# Substitutions in an antibody against a Mycobacteriaceae carrier domain-containing protein

The target, a carrier domain-containing protein: MTDIREEVLALVAAMAPDTAGEPELSSALVGDLGYTSLRLLELSIAVERAFELPQLDQEMLAGVATVGDLVNLVQAQKEPI

The starting antibody Fv, with heavy (HC) and light (LC) chains each numbered sequentially: VH: EVQLVESGGGLVQPGGSLRLSCAASGFTISNYDMNWVRQAPGKGLEWVSWILVDDDNKYYADSVKGRFTISRDNAKNSLSLQMNSLRDEDTAVYYCARLFWFPVTEDSNVWGQGTTVTVSS VL: DIQMTQSPSSVSASVGDRVTITCRASQGISFLLAWYQQKPGKAPKFLIYAADRLVSGVPSRFSGSGSGTDFTLTISSLQPEDFATYYCLQVSEDGATFGGGTKVEIK

A model of the two together, with the target as the first chain:
């Protein structure tokens, strides 16, 4: 079974600019990996689709700076109660 | 308060040059992709140019490539558009715009009031 | 550059009418399409991003749909403040293109 962390890291690596280094949980999406606002939009929708999530709340997404933050957001959405 | 204010428009002859400026307040311009958009009198919107957070990534509409240069001065928190070899079809209101796509918040899209460029003999 | 064909160029409508506006891209653009409203003498107002996602504060009578090449903006019950010109905007890594605009006028 694929770990949520591994799946998120793979998506982030696949959608990062060609100049990005290998992502880690601590990697900042913008500052370390070079994500533009357009790439962040694409990534958010890819995450929604990959994990079958409803549309993610903009306030929740505003709190996402690192790959680890994104992993935590996905994990929170997958555990309803 | 998030604001963009354009300046530097005016009347110029074909073949001439102008430099437009856009002053940003309420946010740090180097943290955002920035755009120039124009609208000719009685016409629709036309995207002109885009500078990404990484200043090495600048993009232009085909109609202005080789003639216009976008830049920003992070110390002055300002955006510029250098317009050379101006033509009659460049006559328009020029808007500076922060077209921030994600996350979309109440301040994600900010437009200036525009500055008018008229290219006429 | 990607070409955006927006139709119709204008529509006459009455308050309460359902209005549908379409944009077609010359090549696939996935979901990377926005809709803007512009009133005379004003800067455009952001309505919809990612084809179908409503910007906060925009009334729910506005909706978007589509992916790939064909996109639609719908106003389900036209209000007096909705008489304006509407533009689609496609975005990509190396630029953007507005549609030609659709003027929604009082019938």
């Amino acid at each position: 079974m694929t770990d949520i962390r591994e799946e998120v890291l793979a998506l982030v690596a696949a959608m990062a600019p060609d100049t990005a280094g290998e992502p880690e949980l601590s990697s900042a999406l913008v500052g370390d990996l070079g994500y533009t606002s357009l790439r962040l939009l694409e990534l958010s929708i890819a995450v929604e689709r990959a994990f079958e999530l409803p549309q993610l709340d903009q306030e929740m997404l505003a709190g996402v700076a690192t790959v680890g933050d994104l992993v935590n957001l996905v994990q929170a959405q997958k555990e309803p109660i | 308060e998030v604001q963009l204010v354009e300046s530097g428009g005016g009347l110029v002859q074909p073949g001439g040059s102008l430099r437009l400026s856009c002053a940003a307040s309420g946010f740090t311009i180097s943290n955002y992709d920035m755009n120039w958009v124009r609208q000719a009198p009685g016409k629709g919107l036309e995207w002109v140019s885009w500078i990404l957070v990484d200043d090495d990534n600048k993009y232009y509409a085909d109609s202005v490539k080789g003639r216009f240069t976008i830049s920003r001065d992070n110390a002055k928190n300002s955006l510029s558009l250098q317009m050379n070899s101006l033509r009659d079809e460049d006559t328009a209101v020029y808007y500076c715009a922060r077209l921030f796509w994600f996350p979309v918040t109440e301040d994600s899209n900010v437009w200036g009031q525009g500055t008018t460029v008229t290219v006429s003999s | 550059d990607i070409q955006m064909t927006q139709s119709p160029s204008s529509v006459s409508a009455s308050v309460g009418d359902r209005v549908t506006i379409t944009c077609r891209a010359s090549q696939g653009i996935s979901f990377l399409l926005a809709w803007y409203q512009q009133k005379p003498g004003k800067a455009p107002k952001f309505l919809i991003y990612a084809a179908d996602r409503l910007v906060s504060g925009v009334p729910s009578r506005f909706s978007g749909s589509g992916s790939g090449t064909d996109f639609t903006l719908t106003i389900s019950s036209l209000q007096p403040e909705d008489f304006a010109t509407y533009y689609c905007l496609q975005v990509s890594e190396d630029g953007a293109t507005f549609g030609g605009g659709t003027k929604v006028e009082i019938k």

All structures and binding effects here are computed, and none is measured.

## Trial 1

Q: HC F100 rests on target S37, and LC L32 on target L38 and E42. LC R53 meets target I45 and Q55 and forms a salt bridge with E48. Do HC F100→T, LC L32→H and LC R53→N make the antibody stickier?

A: No, it is predicted to be less sticky, so the start remains the working design. No reliable pose emerges, though asparagine cannot keep the salt bridge.

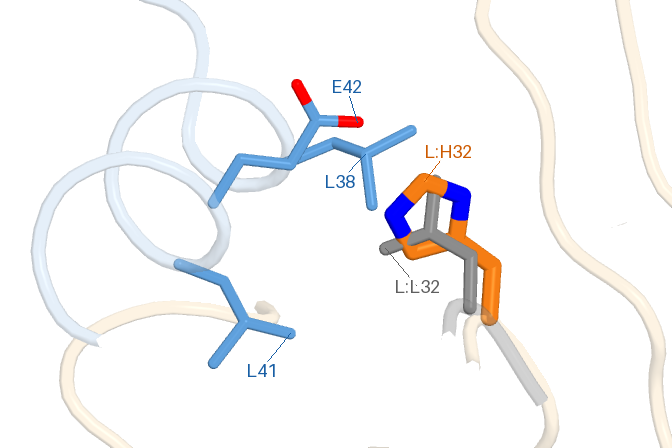
LC L32→H, with the old side chain gray, the new one orange, and target L38, L41 and E42 blue. In every panel, a dashed line is a polar contact in that particular model; only those that persist from model to model count as bonds in the text.

## Trial 2

Q: HC F102, in CDR-H3, sits against the target's helical residues L40, L41, S44 and L61, while LC E93 pairs with target R39. Is binding preserved, improved or reduced after HC F102→S and LC E93→D?

A: Reduced, by prediction. The pose is uncertain, but serine is probably too small and polar to cover that leucine patch.

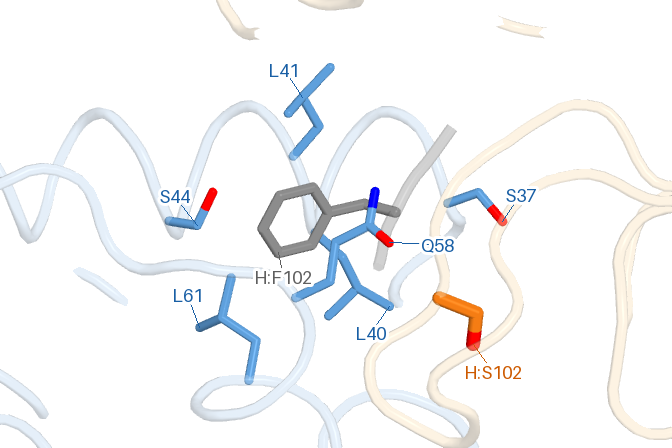
HC F102→S beside target L40, L41, S44 and L61.

## Trial 3

Q: HC F102→T alone replaces the ring on those leucines. Would this variant bind better or worse than the working design?

A: Worse; modelled binding drops. Threonine only grazes target S37. Despite new contacts elsewhere, the backbone hydrogen bonds from HC W101 to target S37 and HC V104 to target Q58 disappear, suggesting that the ring seats the whole loop.

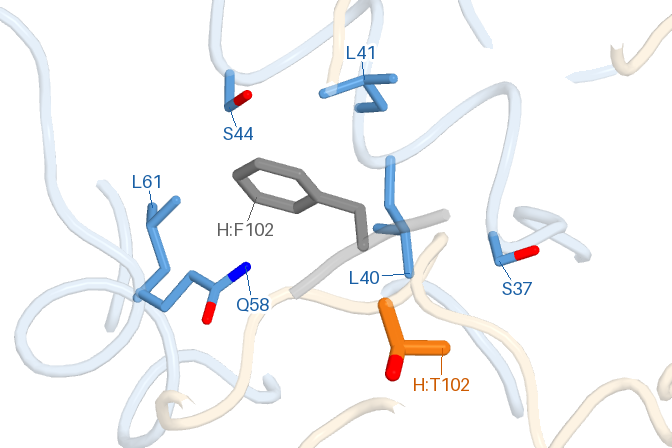
HC F102→T with target S37, L40, L41 and L61.

## Trial 4

Q: LC R53, in CDR-L2, lies along target I45 and Q55 and pairs with E48. Does LC R53→Y make the antibody stickier?

A: No, the prediction is less sticky. There is no dependable structure, but losing the positive charge opposite target E48 is a plausible cause.

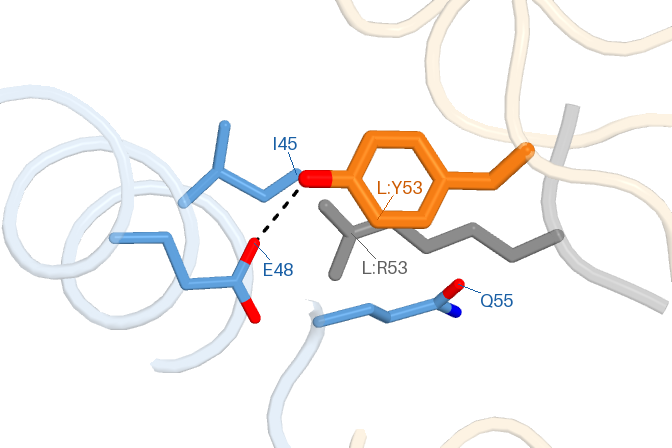
LC R53→Y near target I45, E48 and Q55.

## Trial 5

Q: HC F102 covers the leucine patch, and LC F31 touches target E42 and I45. What happens to binding after HC F102→Y and LC F31→V?

A: Predicted binding improves, and this becomes the working design. HC Y102 keeps the patch, adds target S37 and hydrogen-bonds to the backbone of target L61, while HC W101 gains target L38 and L41. LC V31 only brushes target I45 and R49, so the gain may come from CDR-H3, though neither substitution is tested alone.

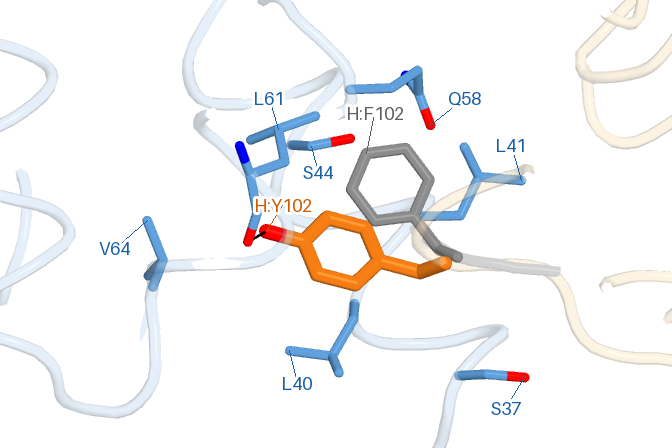
HC F102→Y among target S37, L40, L41, S44 and L61.

## Trial 6

Q: HC Y102 spans the leucines, and the backbone of HC V104 bonds to target Q58. Is a variant with HC Y102→V and HC V104→P a better or worse one to order?

A: Worse; expected binding falls. Valine retains only target L41, proline loses the backbone bond, and LC Y49 gives up hydrogen bonds to target Q55 and Q58. Both valine's short reach and proline's lack of an amide hydrogen could contribute.

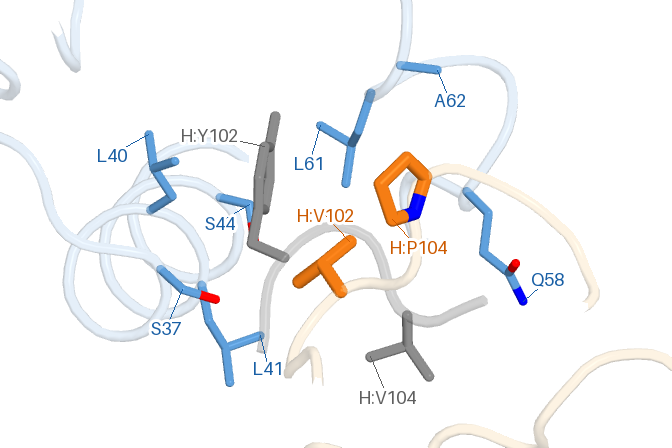
HC Y102→V and HC V104→P with target L41, Q58 and L61.

## Trial 7

Q: HC Y102 lies on the leucine patch, LC V31 skims target I45 and R49, and LC V91 touches target L38. Do HC Y102→D, LC V31→I and LC V91→T add stickiness?

A: No, the variant is computed to be far less sticky. Its pose is unresolved, but placing a carboxylate among leucines is likely costly.

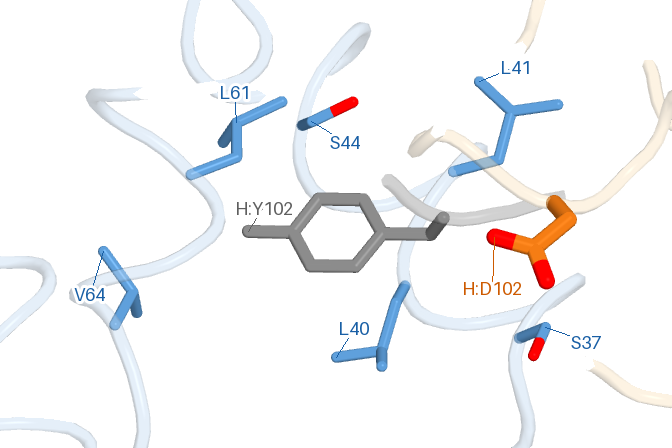
HC Y102→D beside target L40, L41 and L61.

## Trial 8

Q: HC Y102 contacts target S37 and S44 as well as the leucines. Is binding preserved, improved or reduced following HC Y102→L?

A: Greatly reduced in the model. Leucine still meets target L40, L41 and L61, but loses both serines and the hydrogen bond. Hydrophobicity alone seems insufficient where a broad, flat ring fits.

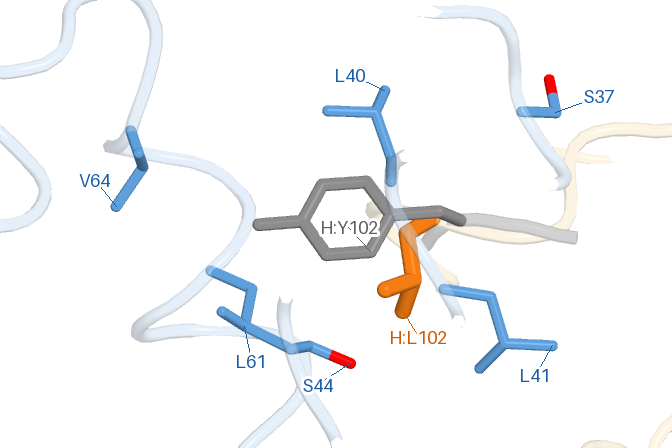
HC Y102→L with target S37, L40, L41, S44 and L61.

## Trial 9

Q: HC F100 leans on target S37. Would the HC F100→L variant bind better or worse than the working design?

A: Better; predicted binding improves, and the substitution is carried forward. Leucine touches the same serine, so the contacts do not explain the gain.

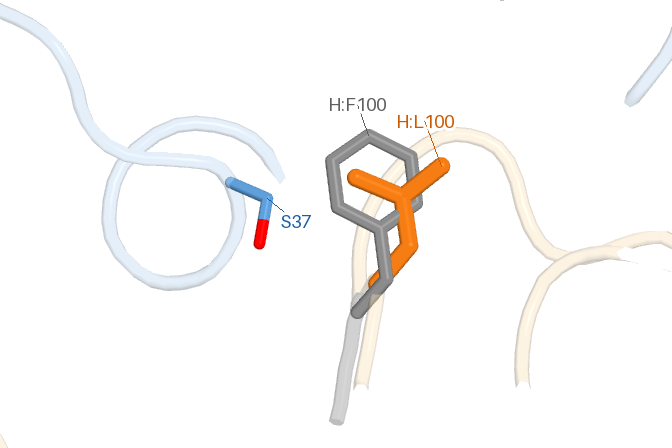
HC F100→L next to target S37.

## Trial 10

Q: HC D33, in CDR-H1, lightly touches target T36 and S37, and HC L99 just reaches that serine. Do HC D33→Y and HC L99→V make the antibody stickier?

A: No, it is modelled as less sticky. Tyrosine settles against target T36, while valine makes no lasting contact. The ring may suit this polar spot poorly, or valine may support the loop less well.

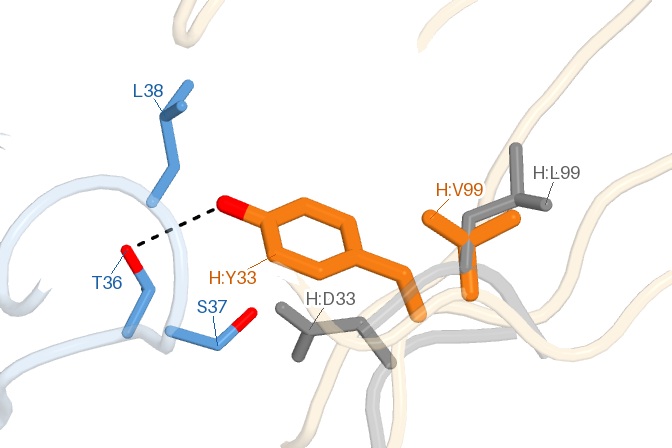
HC D33→Y and HC L99→V near target T36, S37 and L38.

## Trial 11

Q: The framework residue LC Y49 rests on target L41 and hydrogen-bonds to Q55 and Q58. How does binding fare after LC Y49→Q?

A: Predicted binding is sharply reduced. Glutamine keeps the leucine contact but neither bond. The rigid ring probably holds its hydroxyl where a shorter, flexible side chain cannot stand in.

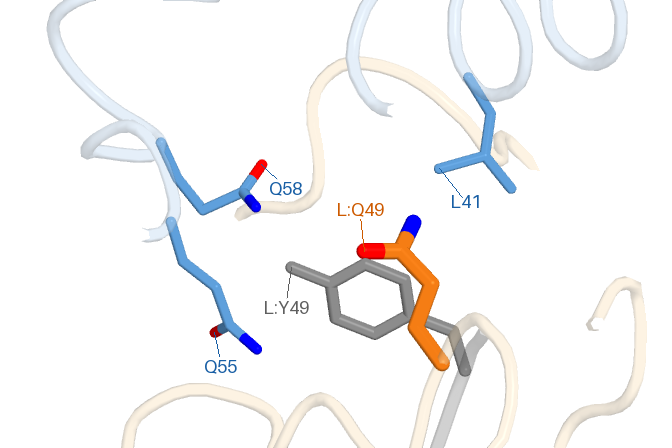
LC Y49→Q with target L41, Q55 and Q58.

## Trial 12

Q: HC D33 grazes target T36 and S37, HC Y102 bonds to target L61, and LC V31 brushes target I45 and R49. Is binding better or worse with HC D33→E, HC Y102→F and LC V31→Y?

A: Better; computed binding improves, and all three enter the working design. The longer HC E33 meets target T36 and hydrogen-bonds to both the backbone and side chain of S37. LC Y31 lies against target I45 and R49. HC F102 keeps the ring contacts without the hydroxyl's bond, a loss the new contacts may outweigh.

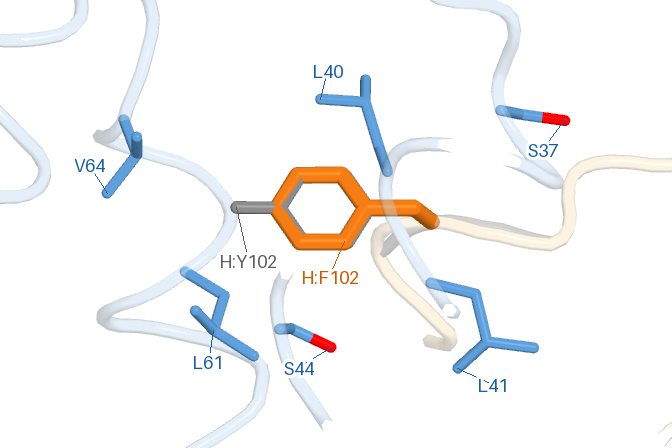
HC Y102→F among target S37, L40, L41, S44 and L61.

## Trial 13

Q: HC W101 covers target S37, L38 and L41, HC V104 bonds to target Q58, and LC E93 pairs with target R39. Do HC W101→F, HC V104→L and LC E93→D make a stickier antibody?

A: No, a far less sticky one is predicted. The backbone hydrogen bonds and salt bridge survive, but HC F101 loses tryptophan's packing and LC D93 no longer lies against target R39. The smaller side chains may be responsible, though the effects cannot be separated.

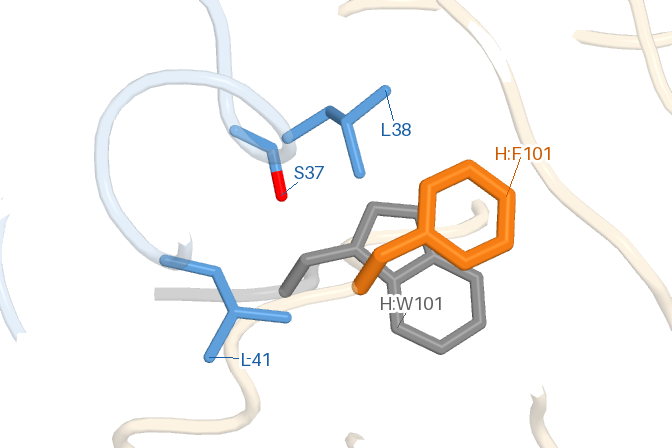
HC W101→F beside target S37, L38 and L41.

## Trial 14

Q: HC L52 touches target T36, HC W101 covers target S37, L38 and L41, and LC R53 pairs with target E48. Is binding preserved, improved or reduced after HC L52→G, HC W101→Y and LC R53→S?

A: Heavily reduced, according to the prediction. Without a trustworthy pose, lost bulk and lost charge are only likely explanations.

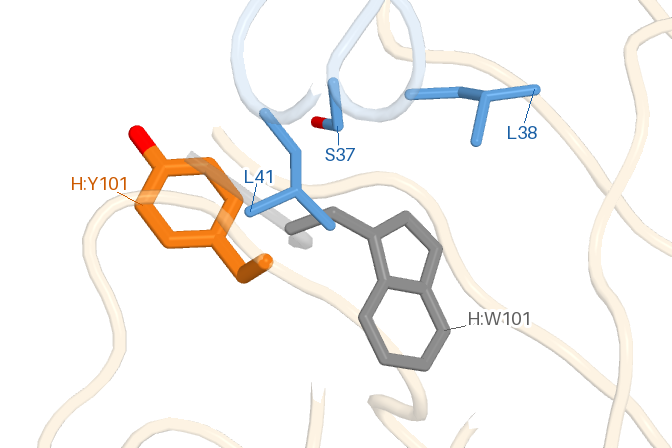
HC W101→Y with target S37, L38 and L41.

## Trial 15

Q: LC Y31 meets target I45 and R49, LC Y49 bonds to target Q55 and Q58, and LC E93 pairs with target R39. Would LC Y31→A, LC Y49→K and LC E93→I make a better or worse variant to order?

A: Much worse; expected binding drops steeply. LC A31 and LC K49 hold no steady contact, and LC I93 only skims target L38 and R39. Losing packing, hydrogen bonds and a salt bridge together probably explains the fall.

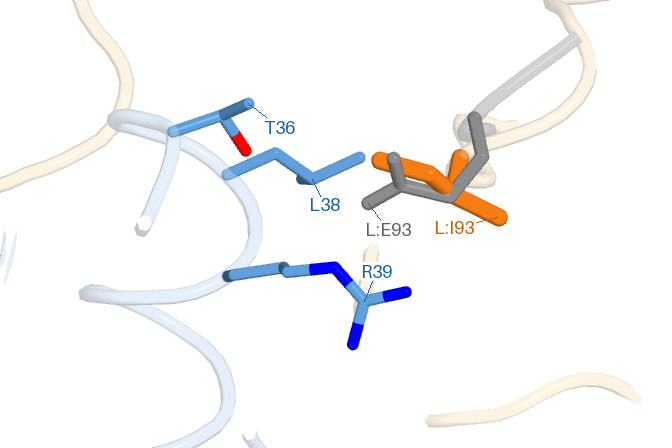
LC E93→I near target T36, L38 and R39.

## Trial 16

Q: HC E33 hydrogen-bonds to target S37, and LC R53 bridges to target E48. Do HC E33→H and LC R53→L increase stickiness?

A: No, modelled stickiness is far lower. The pose is uncertain, but leucine cannot form the bridge, and histidine is unlikely to reproduce the carboxylate's bonds.

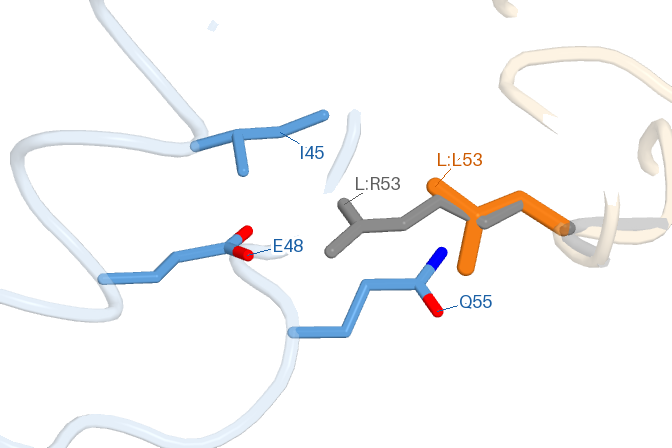
LC R53→L, laid onto the earlier design's pose, with target I45, E48 and Q55.

## Trial 17

Q: HC V104 bonds through its backbone to target Q58, and LC Y31 rests on target I45 and R49. What do HC V104→P and LC Y31→F do to binding?

A: They reduce it in the prediction. Proline touches target Q58 without the bond, and LC F31 trades target R49 for E42. Either change could matter, and new LC backbone bonds to target Q58 apparently do not compensate.

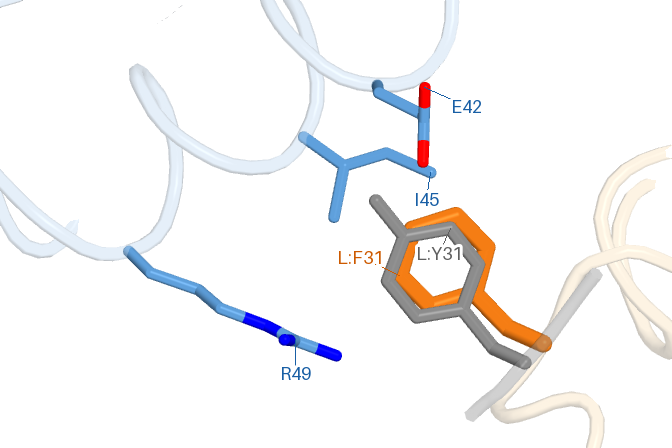
LC Y31→F beside target E42, I45 and R49.

## Trial 18

Q: HC E33 bonds to target S37, and HC F102 spans that serine and the leucine patch. With HC E33→Q and HC F102→M, is binding better or worse than in the working design?

A: Far worse, by computation. Glutamine makes only glancing contact with target S37, and methionine keeps the patch but misses that serine. A negative charge may matter here because target S37 begins a helix, where exposed backbone amides welcome a carboxylate.

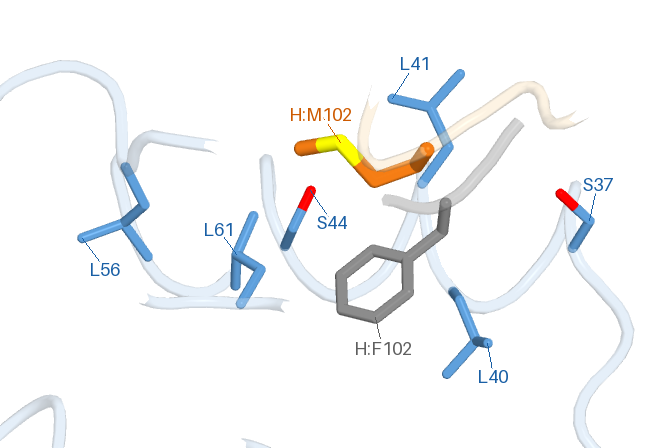
HC F102→M with target S37, L40, L41, S44 and L61.

## What this target wants

The best design is that of trial 12: VH: EVQLVESGGGLVQPGGSLRLSCAASGFTISNYEMNWVRQAPGKGLEWVSWILVDDDNKYYADSVKGRFTISRDNAKNSLSLQMNSLRDEDTAVYYCARLLWFPVTEDSNVWGQGTTVTVSS VL: DIQMTQSPSSVSASVGDRVTITCRASQGISYLLAWYQQKPGKAPKFLIYAADRLVSGVPSRFSGSGSGTDFTLTISSLQPEDFATYYCLQVSEDGATFGGGTKVEIK

It differs from the start by HC D33→E, HC F100→L and LC F31→Y. It is predicted to bind far better, with a confidently modelled interface.

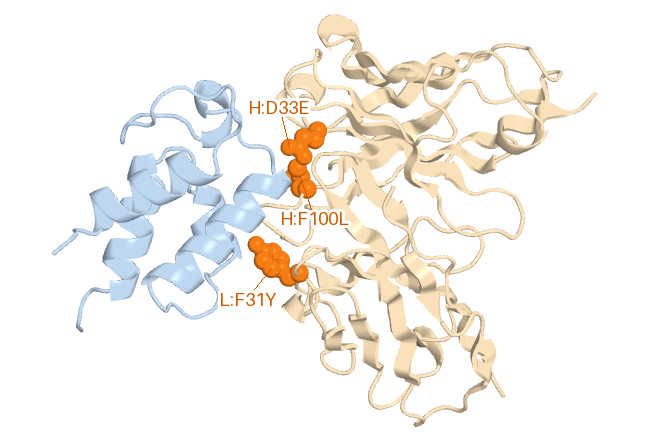
The final complex, with the target pale blue, the antibody pale orange and side chains that differ from the start as orange spheres.

The predictions favor an aromatic center: phenylalanine or tyrosine at HC 102 over target L40, L41 and L61, and tryptophan at HC 101 over target L38 and L41. Leucine outranks phenylalanine at HC 100, for reasons the contacts leave open.

Around that center, they favor LC Y49 for hydrogen bonds to target Q55 and Q58, and LC R53 opposite target E48. Glutamate at HC 33 suits target S37, glutamate at LC 93 suits target R39, and tyrosine at LC 31 suits target I45 and R49, although these three, like HC W101, are supported only by combined substitutions.

The predictions argue against small, charged or other nonaromatic side chains at HC 102, and against removing the surrounding charges. Proline at HC 104 is also suspect, since both variants carrying it lose that residue's backbone bond to target Q58 and rank lower.